The surface that this nanobody covers is mostly helical, with aromatic and aliphatic side chains lying among polar and charged ones. It belongs to a DUF6455 domain-containing protein from Yoonia sediminilitoris.

Target sequence: MKPMGEPRKHYWQVLKMANATGTPLQAAFEDGDLGSADFADLITKCQRCPQPEKCSVILDRVRKLPDTPDFCPNRETYARLRRQA

Starting nanobody: QVQLQESGGGLVQAGGSLRLSCAASGTRSIIVEMGWYRQAPGKEREFVATIYITGSTDYADSVKGRFTISRDNAKNTVYLQMNSLKPEDTAVYYCAVILLLNTIRLYWGQGTQVTVSS

Predicted structure:
Amino acid sequence: MKPMGEPRKHYWQVLKMANATGTPLQAAFEDGDLGSADFADLITKCQRCPQPEKCSVILDRVRKLPDTPDFCPNRETYARLRRQA
Amino acid sequence: QVQLQESGGGLVQAGGSLRLSCAASGTRSIIVEMGWYRQAPGKEREFVATIYITGSTDYADSVKGRFTISRDNAKNTVYLQMNSLKPEDTAVYYCAVILLLNTIRLYWGQGTQVTVSS
Repeated sequence: MKPMGEPRKHYWQVLKMANATGTPLQAAFEDGDLGSADFADLITKCQRCPQPEKCSVILDRVRKLPDTPDFCPNRETYARLRRQA
Repeated sequence: QVQLQESGGGLVQAGGSLRLSCAASGTRSIIVEMGWYRQAPGKEREFVATIYITGSTDYADSVKGRFTISRDNAKNTVYLQMNSLKPEDTAVYYCAVILLLNTIRLYWGQGTQVTVSS
């Protein structure tokens, strides 16, 4: 059996954080506000998160957040995408 | 509905090379992974290689050093360059993609036959 690749965990983290903060990733991609390179960047930054365990705990406990946590390296990107929606 | 178009399979002598292609169409969603699996008669489908949207790759141990996966994000196409082919590489090769919709979903191609003769 092939072991799960490290990037796949971060797909889930990015998707969960976007959903929790109301960040419209799919619409942004469709509208051109988020390209493939931009999405790769979200994943790369999430892989380098300074508090990945804290992020996992938060996302396991809540479905909605009023804003992206301060430690999240993608915080500014999520905020920008919400404003562009 | 995403559609996967595989090509490049065929018959080749041992030691030869083939290049498989798989083009994804019919989706406006982000394709976060593209990869290849294979299935020989009477065996379970096994992982061959995957390439992530970040550009990083993973390979099965049995193909490392012989196979190279690459993708063209503009064309939503994944390639598998297969060198130094062995009879044990004979299988149906399936393209697989993972889309990021409102969740993460795996989709399979129909498969392309690769036959490596002695």

All structures and effects here are computed, by comparing predicted interfaces, and none is measured. Residues are numbered sequentially along each chain, without an antibody numbering scheme. Each candidate makes substitutions in the parent sequence, meaning the best nanobody so far.

Is a candidate with Arg28Ile in CDR1 and Leu106Arg in CDR3 predicted to bind better, worse or the same?

Result: Much better, and it becomes the parent sequence. Ile28 gives up arginine's salt bridge to target Glu30 but keeps the backbone hydrogen bond to target Gln26. Arg106 sits near the like charge of target Arg8, where leucine had no steady contact. Elsewhere, binder Tyr52 gains packing on target Arg8, while binder Asp58 loses its salt bridge to target Lys2. These contacts do not explain the gain, and neither substitution can be credited alone.

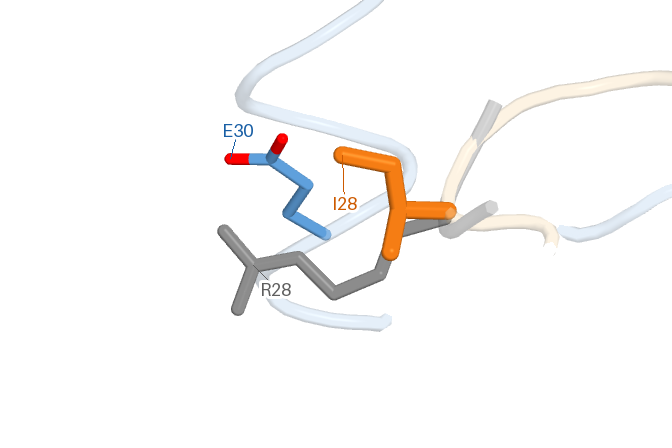
Arg28Ile beside target Glu30, with the old side chain gray, the new one orange and target residues blue. Only one of the repeated predictions is pictured each time, with dashes for its possible hydrogen bonds; only those that persist from model to model count as bonds in the text.

Do Ser29Leu and Val32Phe in CDR1, with Thr54Phe in CDR2, compromise predicted binding?

Result: Yes, severely, and the parent stays. In the parent, Ser29 hydrogen-bonds to target Gln26, Val32 rests on target Tyr11 and Phe39, and Thr54 meets target Ala40 and Ile43. The candidate has no reliable placement, perhaps because three compact side chains grow at once.

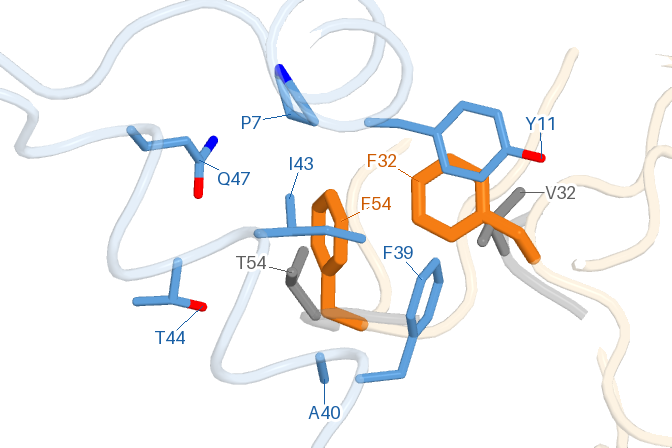
Thr54Phe and Val32Phe among target residues including Tyr11, Phe39, Ala40 and Ile43.

Is a candidate with Ile28Phe in CDR1, plus Ile98Thr and Ile104Asp in CDR3, expected to retain less affinity?

Result: Yes, it retains less, so it is set aside. The nanobody shifts, and both the backbone of position 28 and Ser29 lose their hydrogen bonds to target Gln26. Thr98 drops a faint contact with target Tyr11, while Asp104 abandons isoleucine's packing on target Tyr11, Trp12 and Leu15. A charge may suit that nonpolar patch poorly, though its effect is not isolated.

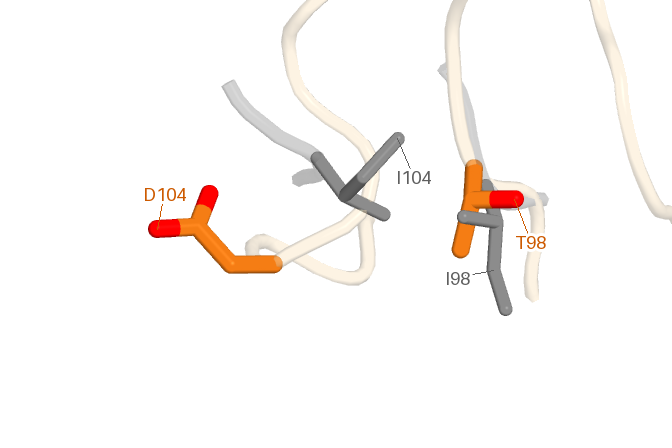
Ile104Asp and Ile98Thr, with the old binder laid onto the new pose and no target residue close enough to draw.

Which way should predicted affinity move with Tyr52Arg and Ile53Tyr in CDR2 and Ile104Val in CDR3?

Result: Sharply downward, leaving the parent in place. Tyr52 lies against target Pro7, Arg8 and Tyr11, Ile53 against target Ser36 and Ala40, and Ile104 on the patch around target Trp12. No dependable complex emerges for the candidate. Charge repulsion at 52 and crowding at 53 are both plausible.

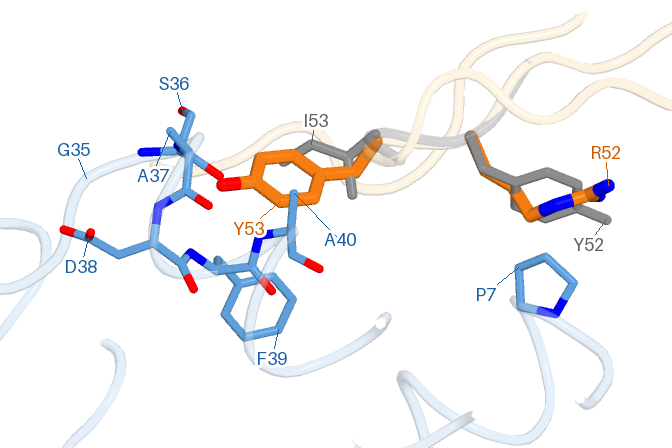
Ile53Tyr and Tyr52Arg laid onto the earlier pose, near target Pro7, Ser36, Phe39 and Ala40.

How does Ile30Arg in CDR1 rate for predicted binding: better, worse or a tie?

Result: Far worse, and it is discarded. Ile30 packs against the rings of target Phe29 and Phe39, and arginine alone is enough to make the binding mode uncertain. This site probably cannot accommodate a long, charged side chain.

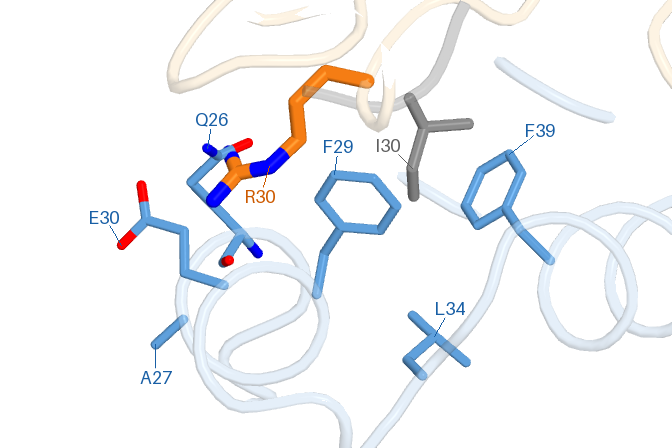
Ile30Arg laid onto the earlier pose, near target Phe29, Leu34 and Phe39.

Does Ile53Val in CDR2 weaken the modelled interaction?

Result: No, it improves it, and Val53 enters the parent sequence. Valine keeps isoleucine's contacts with target Ser36 and Ala40, while binder Ile30 now also reaches target Leu34 and Ser36. Removing one carbon may let the neighboring loops settle closer to this helix.

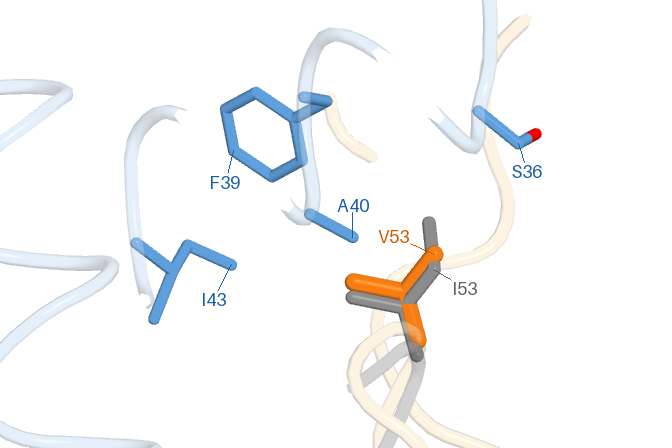
Ile53Val beside target Ser36, Phe39, Ala40 and Ile43.

Does predicted affinity fall with Ile30Leu in CDR1, Ser56Pro in CDR2 and Ile98Val in CDR3?

Result: Yes, by a lot, so none is kept. Leu30 still meets target Phe29, Leu34 and Phe39 but exchanges target Ser36 for Leu25, and binder Val53 also leaves Ser36. Positions 56 and 98 lose glancing contacts with target Pro7 and Tyr11, respectively. Leucine's different branching may disturb the fit, although proline could also strain CDR2.

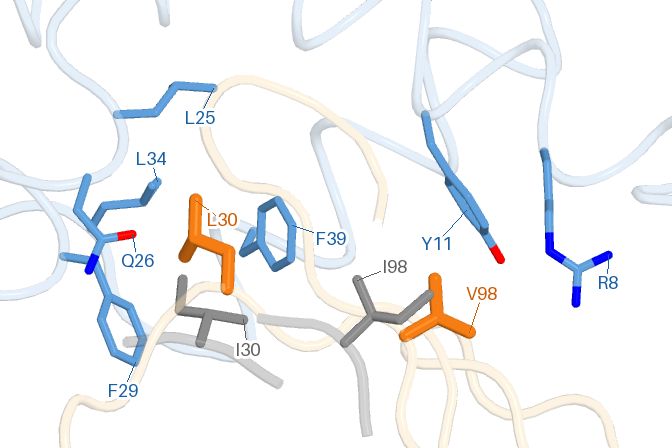
Ile30Leu and Ile98Val with target residues including Tyr11, Leu25, Phe29, Leu34 and Phe39.

In which direction does Thr54Tyr in CDR2 shift expected affinity?

Result: Steeply downward, and threonine stays. Thr54 fits against target Ala40 and Ile43, whereas the tyrosine candidate cannot be positioned with confidence. Together with the earlier candidate containing Phe54, this suggests too little room for a ring.

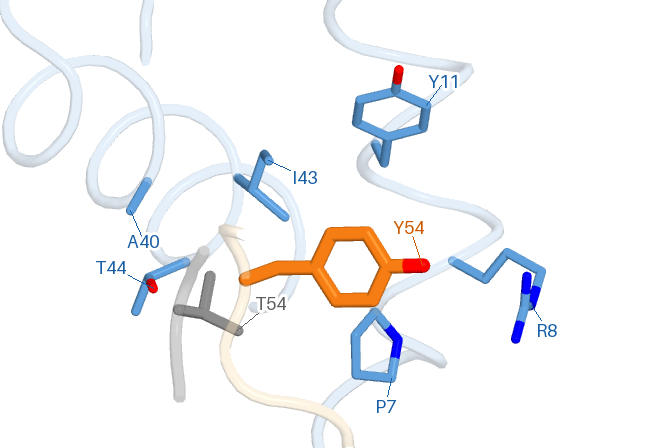
Thr54Tyr near target Ala40, Ile43 and Thr44.

Would you call Ile30Leu in CDR1, Tyr59Ile in CDR2 and Thr103Tyr in CDR3 a predicted gain, loss or tie?

Result: A large loss, so the parent stands. Tyr103 packs on target Trp12 and Leu15, which threonine only grazes, and position 59 has no steady contact either way. Leu30 loses target Leu34, and binder Val53 again loses target Ser36. That recurrence casts suspicion on leucine without proving it responsible.

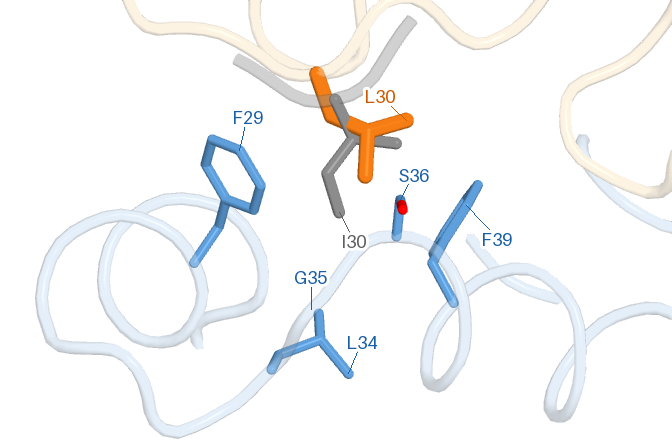
Ile30Leu beside target Phe29, Leu34, Ser36 and Phe39.

Do Val32Phe in CDR1 and Thr103Leu in CDR3 compromise computed binding?

Result: Yes, greatly, and both are dropped. In the parent, Val32 packs on target Tyr11 and Phe39, while Thr103 brushes target Trp12 and Leu15. As with the previous Phe32 candidate, no convincing arrangement appears. A ring may be too large there, though it is never tested alone.

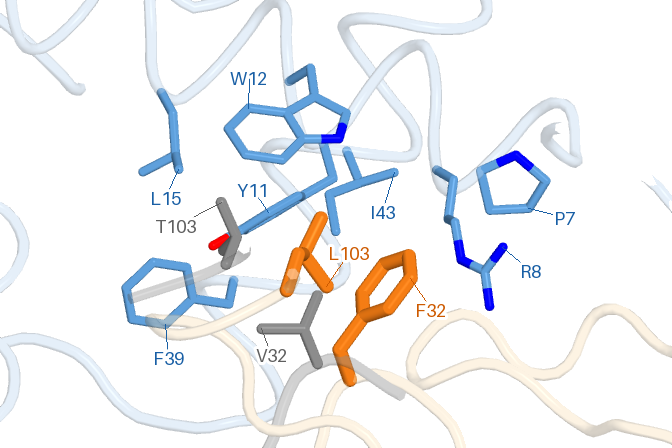
Val32Phe and Thr103Leu near target Tyr11, Trp12, Leu15 and Phe39.

Is the nanobody predicted to hold less affinity with Tyr52Phe in CDR2?

Result: Yes, far less, and tyrosine remains. Phenylalanine preserves the packing on target Pro7, Arg8 and Tyr11, but binder Glu33 loses its hydrogen bond and packing with target Tyr11, and binder Val32 leaves target Phe39. Only a hydroxyl is removed, so it likely helps organize this partly polar region. In some related models, Tyr52 hydrogen-bonds to target Arg8.

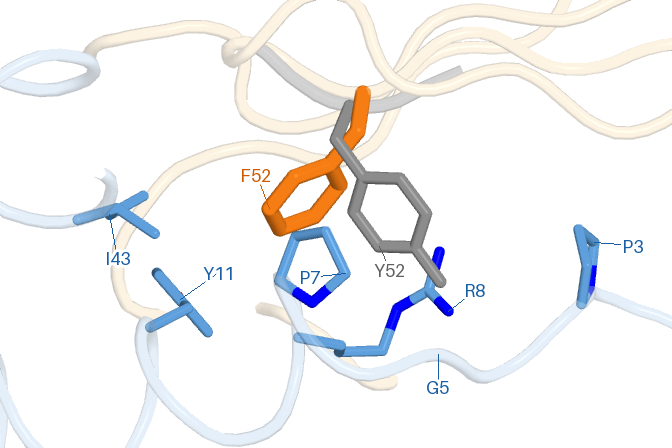
Tyr52Phe beside target Pro7, Arg8 and Tyr11.

Where do Asp58Tyr and Tyr59Trp, both in CDR2, take predicted affinity?

Result: Downward, so neither carries forward. Tyr58 reaches target Met4 and Pro7, where aspartate has no lasting contact, and position 59 stays out of the interface. Meanwhile, binder Glu33 stops packing on target Tyr11. The new peripheral contacts may not make up for a disturbance at the center.

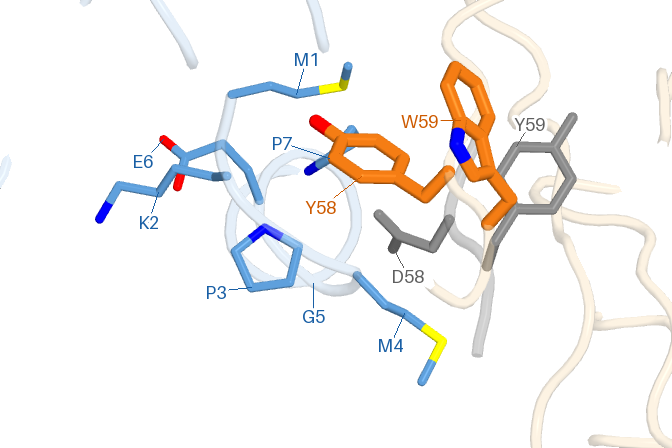
Asp58Tyr and Tyr59Trp near the target's N-terminal stretch, including Met4 and Pro7.

Does Ile104Ala in CDR3 come out better, worse or tied for predicted binding?

Result: About tied, and the parent is retained. Although Ile104 touches the target in earlier models, it has no steady contact in this parent, and neither does alanine. Its bulk appears dispensable here.

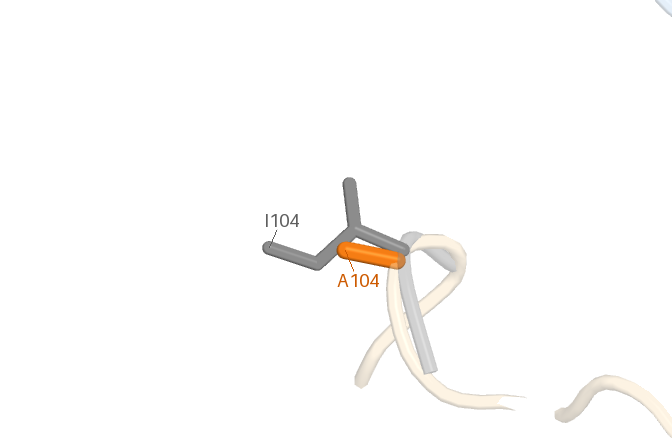
Ile104Ala, with no target residue close enough to draw.

Does Thr103Ile in CDR3 impair expected binding?

Result: No, it roughly matches the parent, which stays. Isoleucine turns threonine's light touch on target Trp12 and Leu15 into packing on both, and adds target Tyr11. The nonpolar chemistry seems compatible, yet the extra contact brings no clear advantage.

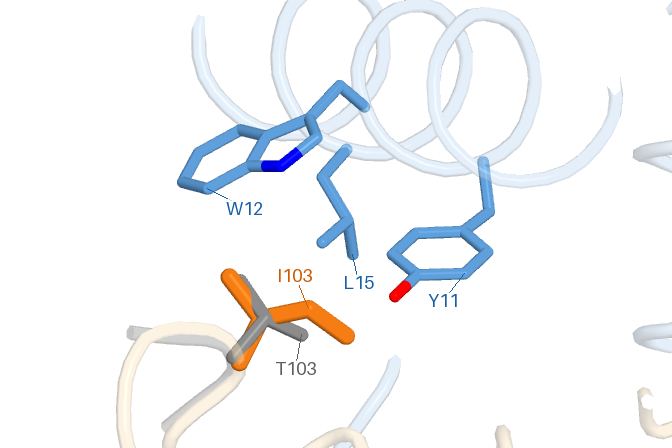
Thr103Ile against target Tyr11, Trp12 and Leu15.

Is less affinity predicted with Ile28Tyr in CDR1, plus Leu101Arg and Thr103Ile in CDR3?

Result: No, this candidate holds more and becomes the parent sequence. Tyr28 keeps the backbone hydrogen bond to target Gln26, and Arg101 packs on that same glutamine, which leucine only skims. Ile103 again covers target Tyr11, Trp12 and Leu15. Since Ile103 alone ties, the gain probably involves Tyr28, Arg101 or the combination. Arginine's long chain and polar tip plausibly suit a glutamine neighbor.

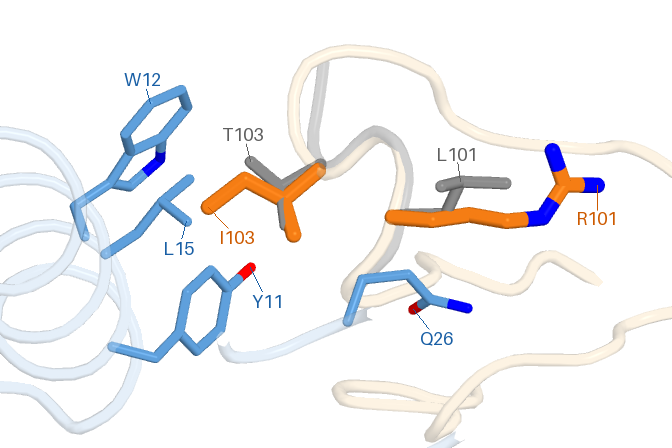
Thr103Ile and Leu101Arg with target Tyr11, Trp12, Leu15 and Gln26.

Which way does modelled affinity go with Tyr52Val and Val53Asn in CDR2?

Result: Far downward, and the parent is unchanged. Tyr52 packs on target Pro7, Arg8 and Tyr11 and hydrogen-bonds to that arginine, while Val53 rests on target Ser36 and Ala40. The candidate finds no trustworthy orientation. Losing tyrosine's ring and hydroxyl is a likely cause, but the polar Asn53 may contribute.

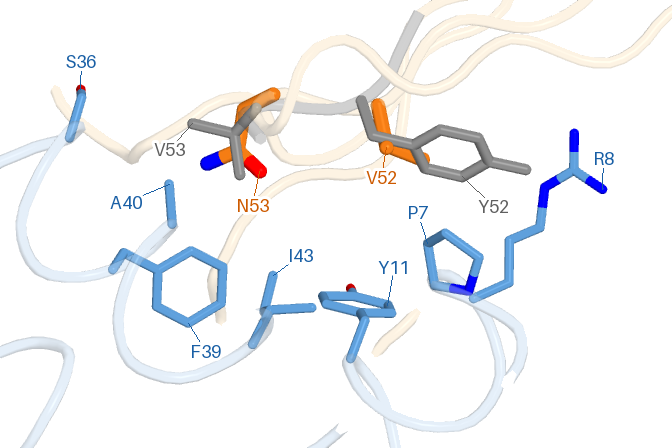
Val53Asn and Tyr52Val near target Pro7, Arg8, Tyr11, Ser36 and Ala40.

Should Ser29Tyr in CDR1 with Ile103Arg in CDR3 be labelled better, worse or a tie for predicted binding?

Result: Much worse, so both are left out. These replace serine's hydrogen bond to target Gln26 and isoleucine's packing on target Tyr11, Trp12 and Leu15, and the complex becomes too uncertain to interpret. Either bulk at 29 or charge against the nonpolar patch could be responsible.

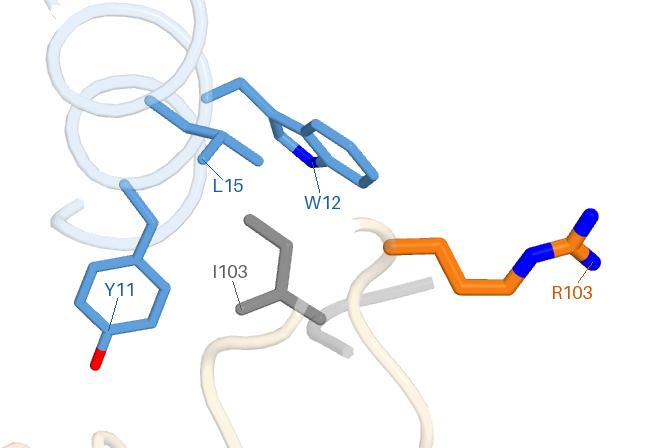
Ile103Arg beside target Tyr11, Trp12 and Leu15.

Do Thr54Asp and Ser56Asn in CDR2 compromise predicted affinity?

Result: Yes, heavily, and the parent stays. Asp54 keeps target Ala40 but loses Ile43, and position 56 trades a faint contact with target Pro7 for one with Gln47. The nanobody shifts, and its Tyr52 loses target Pro7 and the hydrogen bond to Arg8. A carboxylate is probably a poor replacement for threonine's methyl group beside nonpolar residues.

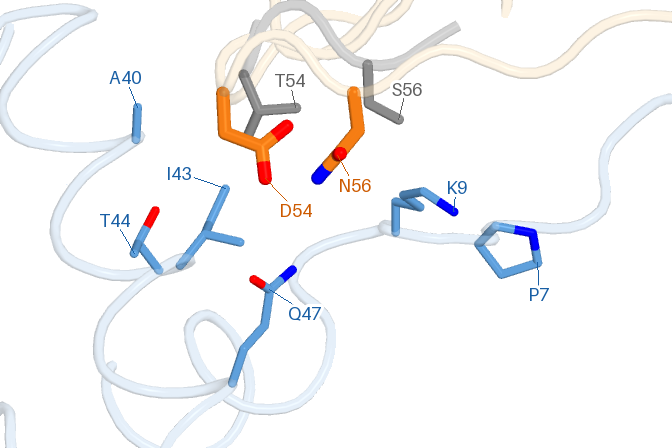
Thr54Asp and Ser56Asn near target Pro7, Ala40, Ile43 and Gln47.

The best design overall is the candidate that adds Ile28Tyr, Leu101Arg and Thr103Ile. It differs from the start by Arg28Tyr, Ile53Val, Leu101Arg, Thr103Ile and Leu106Arg, and is predicted to bind far better, with a confidently modelled interface.

Final nanobody: QVQLQESGGGLVQAGGSLRLSCAASGTYSIIVEMGWYRQAPGKEREFVATIYVTGSTDYADSVKGRFTISRDNAKNTVYLQMNSLKPEDTAVYYCAVILLRNIIRRYWGQGTQVTVSS

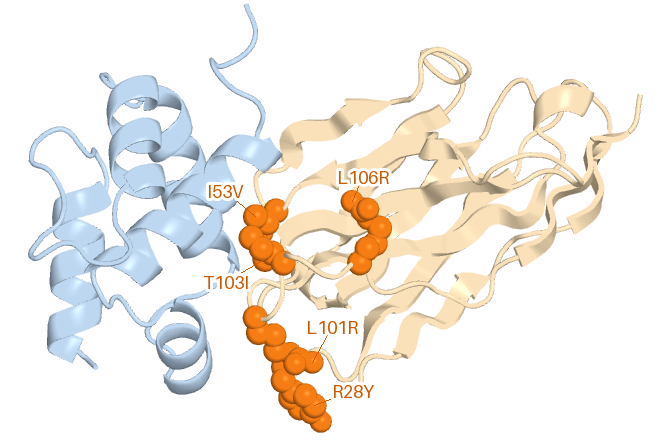
The final complex, with the target pale blue, the binder pale orange and side chains that differ from the start as orange spheres.

For this target, the predictions favor compact nonpolar side chains around its Phe39. In the binder, that means Ile30 against target Phe29, Leu34 and Phe39, Val32 against target Tyr11 and Phe39, and Leu100 against target Leu25 and Phe39. Small, branched Val53 and Thr54 suit the helix bearing target Ser36, Ala40 and Ile43.

They also favor polar partners beside this core. Binder Tyr52, hydroxyl included, and Glu33 engage target Arg8 and Tyr11, while binder Ser29, Arg101 and the backbone of position 28 surround target Gln26. Binder Ile103 fits the patch at target Trp12 and Leu15 without helping by itself, and position 104 tolerates alanine.

The clearest things to avoid are arginine at binder position 30, tyrosine at 54 and phenylalanine at 52. Combined substitutions also argue against Leu30, Phe32, Asp54 and bulky residues at 29. Throughout, the predictions favor preserving the close central fit over simply adding contacts.